Interviewer: The target is (5-formylfuran-3-yl)methyl phosphate synthase.

Its sequence: MKLMISVRDEQEAAAALAGGADIIDVKNPAEGSLGAGRPETISAIVRTVRGATPVSASIGDVPNLPGTVALAGLGAATCGVRFVKVGLLGARTGAEAANLLDAVSGALRMANGTVGLVACVYADAALVGSVDPLELPGAAAPFVEGCLIDTAIKDGRTLFQCLPEETITRFIQQCHDRELFCALAGSLQQADLSKALALGADIVGVRTAACEGGQRSGSISTTLVERLKNRVQGVE

The starting binder: SLRPLTEEERRAVEEVLRAVREGKKTPREIVASVSPEILLSDPFLKELSKRLRELYRREGIDTWEAQVAFRQAHRALKEAAA

Folding the sequences together gives this model.
């Protein structure tokens, strides 16, 4: 299982990399769960990582505005990232999700055919009125390299507190049946990583558990990233 | 449920896994070593993807770019045949 660490800037990217992160993910926590970083910040992180790991960039918890979202994807794709992640907040159905993903996928091919798309949905979709996670893998399959579940509301609840393990297992299976990778996020703690591994997730995404003081607003700690890496390798 | 693999498909899965373990070829070079007929096979892609994930989980070998490369080749051949 690969460890993805969400970072705000190049200092955090360097700390996460030194701690053994397998993927460096660029987020802006001030703009939401999958908040977009500025292009200059994304580019600075890509340069700091220097190809040691893949870099992903979030482009927002997006409205159902395919043209606007596709332009955001195009912008992120020019920054040298391996993946663009789109938070499908404004998609209420699998069909609306597919339409957004089609638009973004087209924009990524126009910019650089090697940039992969990741479709992100929410464990708490029912609370925010977005597409059910189990509707996503089938709808996304033509357009993406993988799918991710996160939490939309950052109120301290984890992925596993928002969705039953049976639902998460079905999501992973639906992704794998379509030859997609599956990533799990949503305020995960060290103990949750062992569960994610046991369920067969390909990637686990973390920020808060890697931050000093256990706060999402804190700085990424190399030591905490090292502890998380040991957990995903089964050294605990 | 997909059909069982042919002998040729099974052999191709094992050769891809060996090449990935050896780490001497790029994913693109490994894909190029597999015939288009086998690359088009849905049972082949499904079994190979499963085995590549297992290889990563059990042995720690990074198989990610190989999984992507085979899926992209399969999609490209499917689109060309349509």
């Amino acid at each position: 299982m690969k460890l993805m660490i969400s970072v705000r800037d190049e200092q955090e990217a360097a700390a996460a990399l030194a701690g053994g992160a397998d993927i460096i993910d660029v987020k802006n926590p001030a703009e939401g769960s999958l908040g977009a970083g500025r292009p200059e910040t994304i580019s600075a992180i890509v340069r700091t990582v220097r190809g040691a790991t893949p870099v992903s960039a979030s482009i927002g918890d997006v409205p159902n505005l395919p043209g606007t979202v596709a332009l955001a994807g195009l912008g992120a794709a020019t920054c040298g990232v391996r993946f663009v992640k789109v938070g499908l907040l404004g998609a209420r159905t699998g069909a609306e999700a597919a339409n957004l993903l089609d638009a973004v996928s087209g924009a990524l091919r126009m910019a650089n055919g090697t940039v992969g798309l990741v479709a992100c949905v929410y464990a708490d979709a029912a609370l925010v009125g977005s597409v059910d996670p189990l509707e996503l893998p089938g709808a996304a399959a033509p357009f993406v390299e993988g799918c991710l579940i996160d939490t939309a509301i950052k109120d301290g609840r984890t992925l596993f507190q928002c969705l039953p393990e049976e639902t998460i297992t079905r999501f992973i299976q639906q992704c794998h049946d379509r030859e997609l990778f599956c990533a799990l996020a949503g305020s995960l703690q060290q103990a949750d990583l062992s569960k994610a591994l046991a369920l067969g997730a390909d990637i686990v995404g973390v920020r808060t558990a890697a931050c000093e003081g256990g706060q999402r607003s804190g700085s990424i700690s190399t030591t905490l990233v090292e502890r998380l890496k040991n957990r995903v390798q089964g050294v605990e | 449920s997909l059909r069982p693999l042919t002998e040729e498909e099974r052999r191709a899965v094992e050769e891809v896994l060996r090449a990935v373990r050896e780490g001497k070829k790029t994913p693109r070079e490994i894909v190029a070593s597999v015939s288009p007929e086998i690359l088009l096979s849905d049972p082949f892609l499904k079994e190979l993807s499963k085995r590549l994930r297992e290889l990563y989980r059990r042995e720690g070998i990074d198989t990610w770019e190989a999984q992507v490369a085979f899926r992209q080749a399969h999609r490209a051949l499917k689109e060309a045949a349509a």

Designer: Every structure and binding outcome here is predicted, not measured.

Interviewer: The opening round changes the binder's S to R at position 49, in helix 4. What's the likely effect?

Designer: The starting binder has no reliable placement on the target, so S49 has no known partners. The likely effect is a loss in binding. The variant can't be placed either, leaving no contacts to explain why.

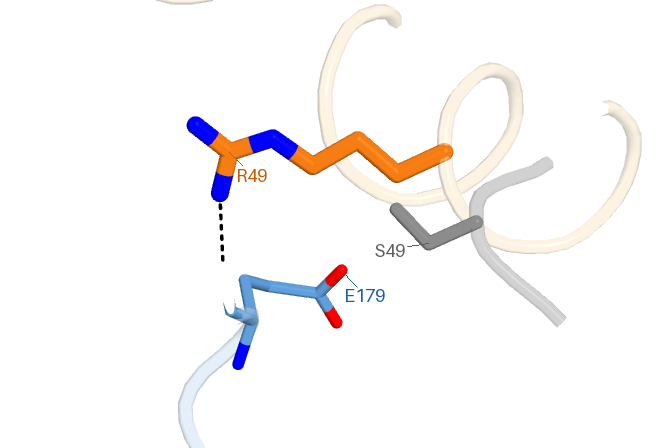
S to R at position 49 near target E179, with the old side chain gray, the new one orange and target residues blue. Only one of the repeated predictions is pictured each time, with dashes for its possible hydrogen bonds; the discussion ignores those that don't recur across predictions.

Interviewer: How does R to T at position 53, in the same helix, change binding?

Designer: R53 likewise has no assignable contacts. The change erodes predicted binding, and with the docking still uncertain, I can't give a structural reason.

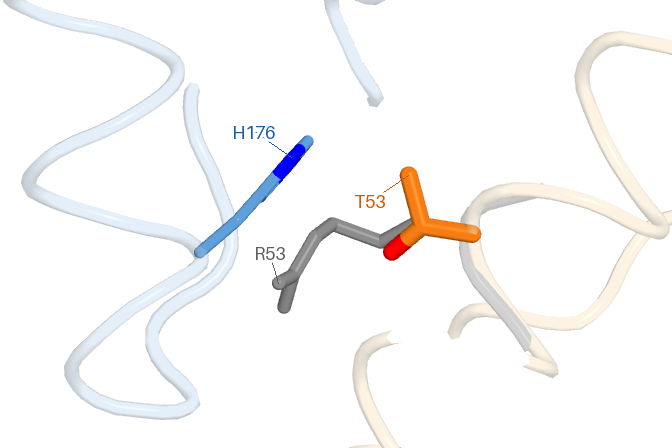
R to T at position 53 near target H176, with the old binder laid onto the new pose.

Interviewer: Should W to R at position 64, in helix 5, be avoided?

Designer: What W64 touches is unclear at this stage. Yes, predicted binding drops. No dependable interface appears, and the starting binder remains the parent sequence.

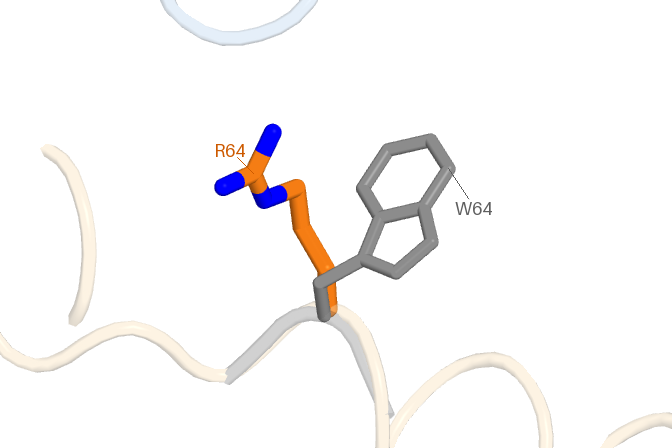
W to R at position 64, with the old binder laid onto the new pose and no target residue close enough to draw.

Interviewer: Give me a call on Y to W at position 56, in helix 4: keep, cut, or indifferent?

Designer: Y56 has no defined partners. Keep; predicted binding improves. The binder now settles into place, with W56 against target M1 and K2. The larger ring may provide an anchor by covering their nonpolar portions. This becomes the parent sequence.

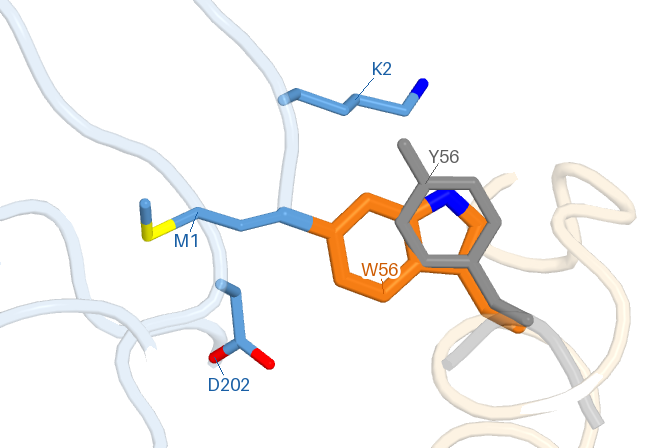
Y to W at position 56, with target M1, K2 and D202.

Interviewer: Is L to A at position 77, in helix 5, neutral for binding?

Designer: L77 makes no consistent contact with the target, yet the change is predicted to be detrimental. Alanine makes none either. Binder S49 gains a hydrogen bond to target E179, but binder K46 and R57 lose their links to target E179 and L197, respectively. The effect seems indirect, perhaps through the binder's own packing.

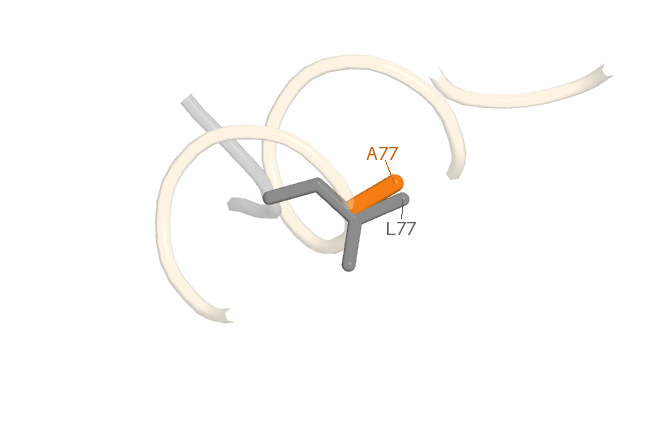
L to A at position 77, with no target residue close enough to draw.

Interviewer: If a variant with D to Q at position 62 were built, would it beat the parent sequence?

Designer: D62 sits in a loop and forms a salt bridge with target K2. The variant would probably fall far short, as it no longer docks convincingly. Neutral glutamine presumably can't replace the attraction between opposite charges.

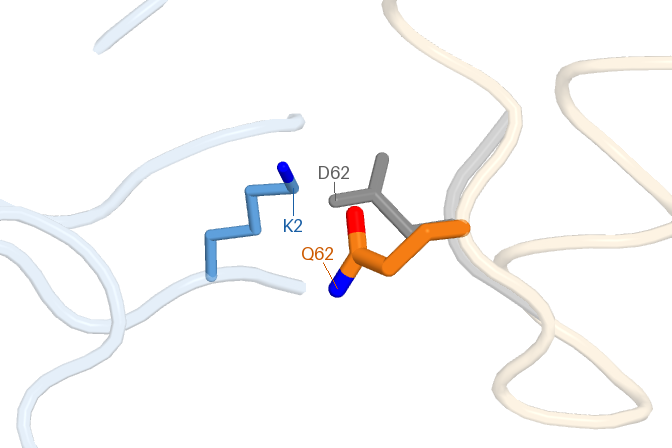
D to Q at position 62 near target K2, with the variant laid onto the earlier pose.

Interviewer: What's the likely effect of R to F at position 75, in helix 5?

Designer: R75 hydrogen-bonds to the backbone of target A141 and rests against P142. Expect a loss in binding. Phenylalanine finds no lasting contact, though binder R57 gains packing against target G200. The ring's inability to donate a hydrogen bond is a plausible cause.

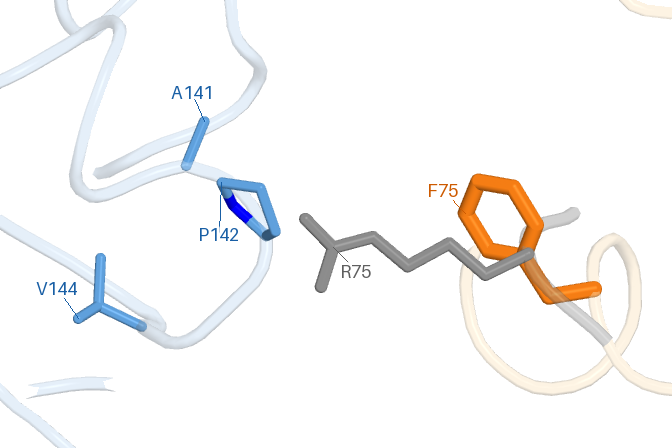
R to F at position 75, with target A141, P142 and V144.

Interviewer: Briefly, how does E to D at position 65, also in helix 5, change binding?

Designer: E65 forms a salt bridge with target R82. The change weakens predicted binding. Aspartate keeps the charge but loses the contact, probably because it is shorter. Binder K46 and R57 also lose polar links, while binder S49 and R53 gain hydrogen bonds to target E179 and H176.

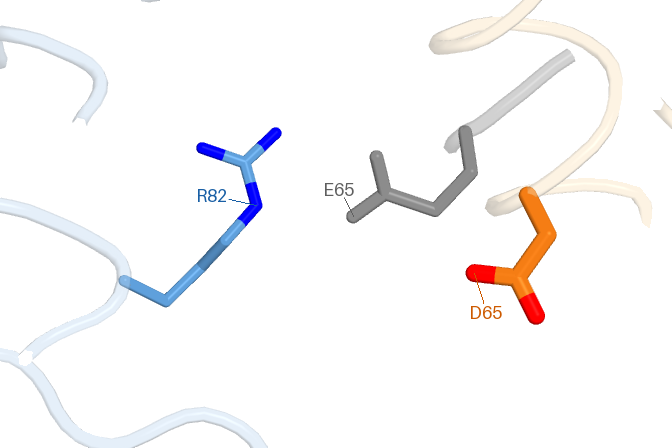
E to D at position 65, with target R82.

Interviewer: Should R to M at position 57, in helix 4, be avoided?

Designer: R57 donates a hydrogen bond to the backbone of target L197. Yes, predicted binding drops sharply, and the binder's placement becomes uncertain. Methionine is long too, which suggests that arginine's charged, hydrogen-bonding tip is what matters.

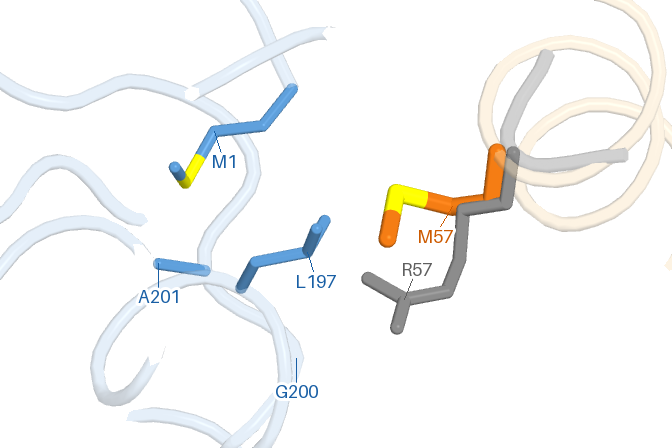
R to M at position 57 near target M1, L197, G200 and A201, with the variant laid onto the earlier pose.

Interviewer: Back in the loop, D to N at position 62: keep, cut, or indifferent?

Designer: D62 still pairs with target K2 in the parent sequence. Cut; predicted binding worsens greatly, with no trustworthy docking. Asparagine nearly matches aspartate's shape, so this and the glutamine result both point to the negative charge.

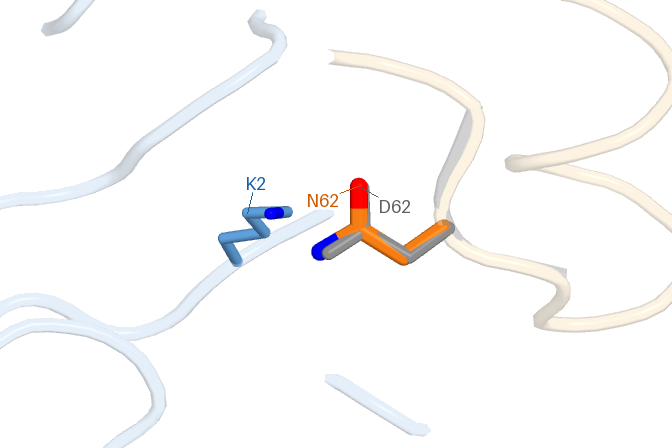
D to N at position 62 near target K2, with the variant laid onto the earlier pose.

Interviewer: Is W to Q at position 64 a neutral change?

Designer: W64 now hydrogen-bonds to target E145 and lies against it, L180 and F181. No, the change is predicted to be highly detrimental, leaving no clear binding arrangement. Glutamine can form hydrogen bonds, so lost hydrophobic packing is the likelier problem.

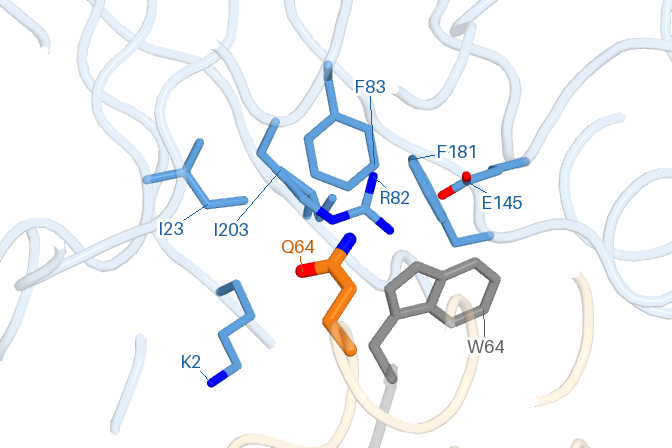
W to Q at position 64, with target residues including K2, F83, E145 and F181.

Interviewer: Would a variant with K to N at position 46, in helix 4, beat the parent sequence?

Designer: K46 hydrogen-bonds to the backbone of target D177 and forms a salt bridge with E179. Most likely, yes. N46 only grazes target E179, but the binder shifts, and its S49 and R71 engage that residue instead. Binder R57, E65 and V68 lose contacts, so the predicted gain may come from the overall repositioning. N46 joins W56 in the parent sequence.

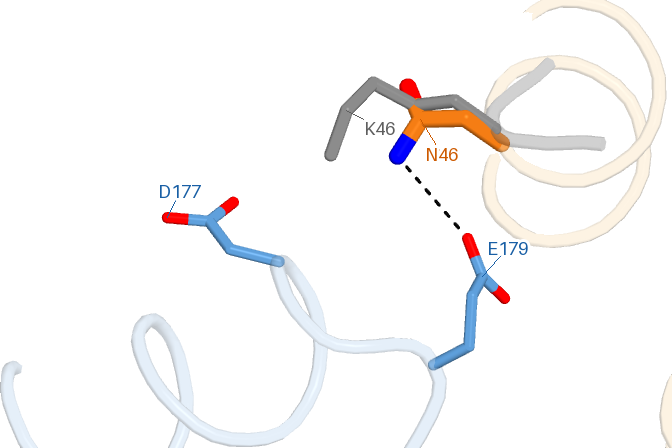
K to N at position 46, with target D177 and E179.

Interviewer: What's the likely effect of R to W at position 75?

Designer: After that shift, R75 hydrogen-bonds to the backbone of target V144. Likely a large loss in binding, with no settled interface. As with phenylalanine, a rigid aromatic group seems a poor substitute for arginine's flexible reach toward backbone oxygens.

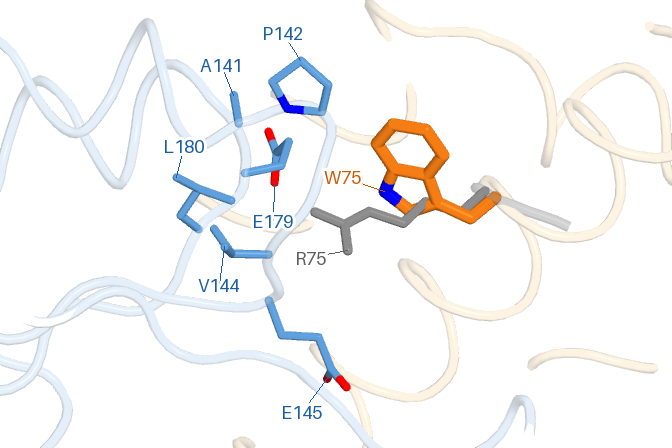
R to W at position 75 near target P142, V144 and E145, with the variant laid onto the earlier pose.

Interviewer: How does W to L at position 64 change binding?

Designer: W64 currently sits against target K2, F181 and I203. The change boosts predicted binding greatly. Leucine retains the K2 and F181 contacts, and the binder shifts again: its R53 bonds to the backbone of target H176, and its W56 meets target D202. At target E179, binder S49 trades a hydrogen bond for packing, and binder R71 loses some contact. A smaller side chain that is still hydrophobic may let the helices seat better. L64 is carried forward.

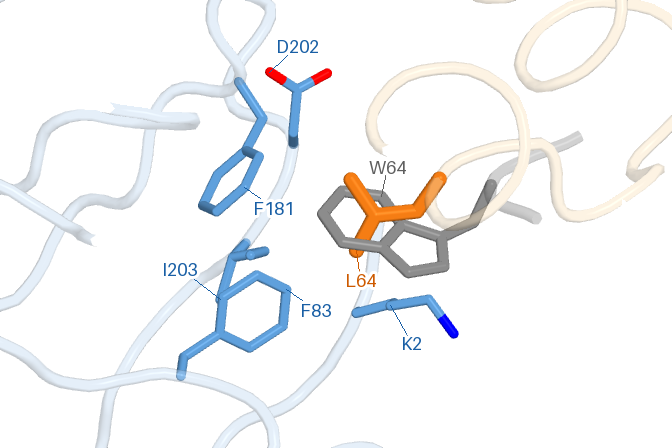
W to L at position 64, with target K2, F83, F181, D202 and I203.

Interviewer: Should R to H at position 75 be avoided?

Designer: R75 now bonds to the backbones of target P142 and V144 and forms a salt bridge with E145. Yes, predicted binding falls steeply, and the variant can't be placed reliably. Histidine is shorter and mostly uncharged, so it probably can't sustain those links.

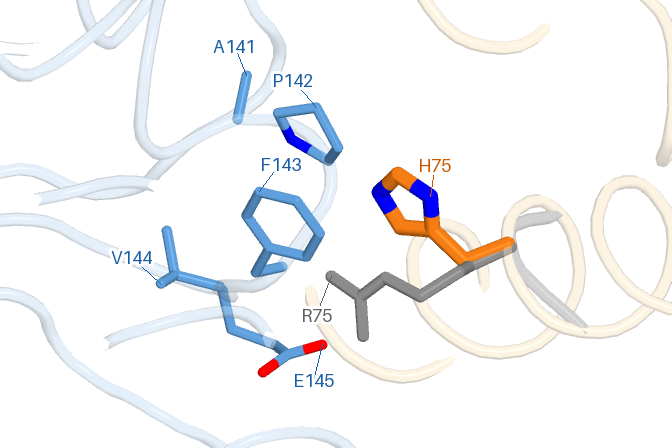
R to H at position 75 near target P142, V144 and E145, with the variant laid onto the earlier pose.

Interviewer: Your call on R to I at position 71, in helix 5: keep, cut, or indifferent?

Designer: On the target, R71 hydrogen-bonds to the backbones of A141, V144 and R178, pairs with E179 and leans on L180. Cut; predicted binding is far worse, and the docking becomes doubtful. Isoleucine offers neither charge nor side-chain hydrogen bonds, which presumably undoes that network.

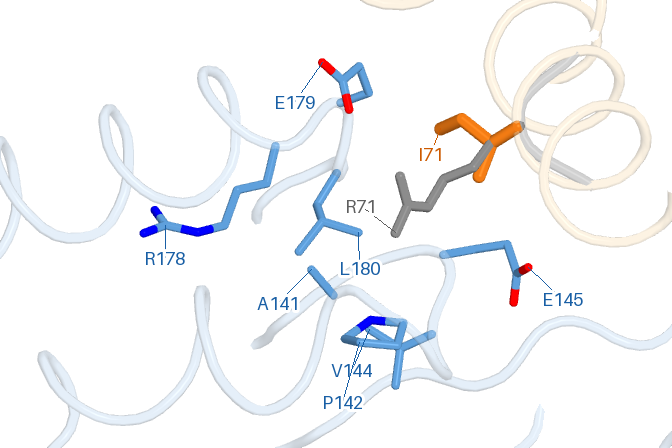
R to I at position 71 near target A141, V144, R178, E179 and L180, with the variant laid onto the earlier pose.

Interviewer: Which design comes out best overall?

Designer: The one combining Y to W at position 56, K to N at position 46 and W to L at position 64. It has a confidently modelled interface and is predicted to bind far better than the start.

Its sequence: SLRPLTEEERRAVEEVLRAVREGKKTPREIVASVSPEILLSDPFLNELSKRLRELWRREGIDTLEAQVAFRQAHRALKEAAA

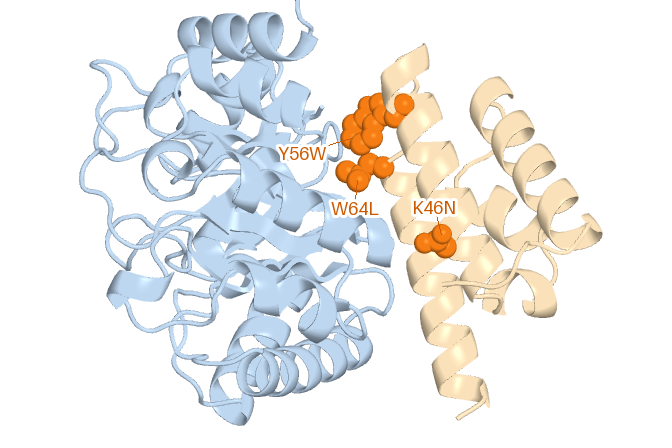
The final complex, with the target pale blue, the binder pale orange and side chains that differ from the start as orange spheres.

Interviewer: What does this target want from a binder?

Designer: The predictions favor an interface built from helices 4 and 5 and the loop between them. For packing, they favor tryptophan at 56 against target M1, K2 and D202, and leucine at 64 against target K2 and F181. At 46, near target E179, asparagine does better than lysine.

They also favor arginines at 71 and 75 to reach the target's backbone oxygens and its E179 and E145, and another at 57, which ends up engaging target G200 and D202. The target's K2 and R82 are best met by a negative charge at 62 and glutamate's full length at 65. Binder L45, V68, Q72 and E79 make contacts too, but no change tests them.

The predictions argue against replacing those arginines, neutralizing 62, shortening 65 or putting a polar side chain at 64. Even trimming L77, which has no steady partner on the target, is expected to cost binding.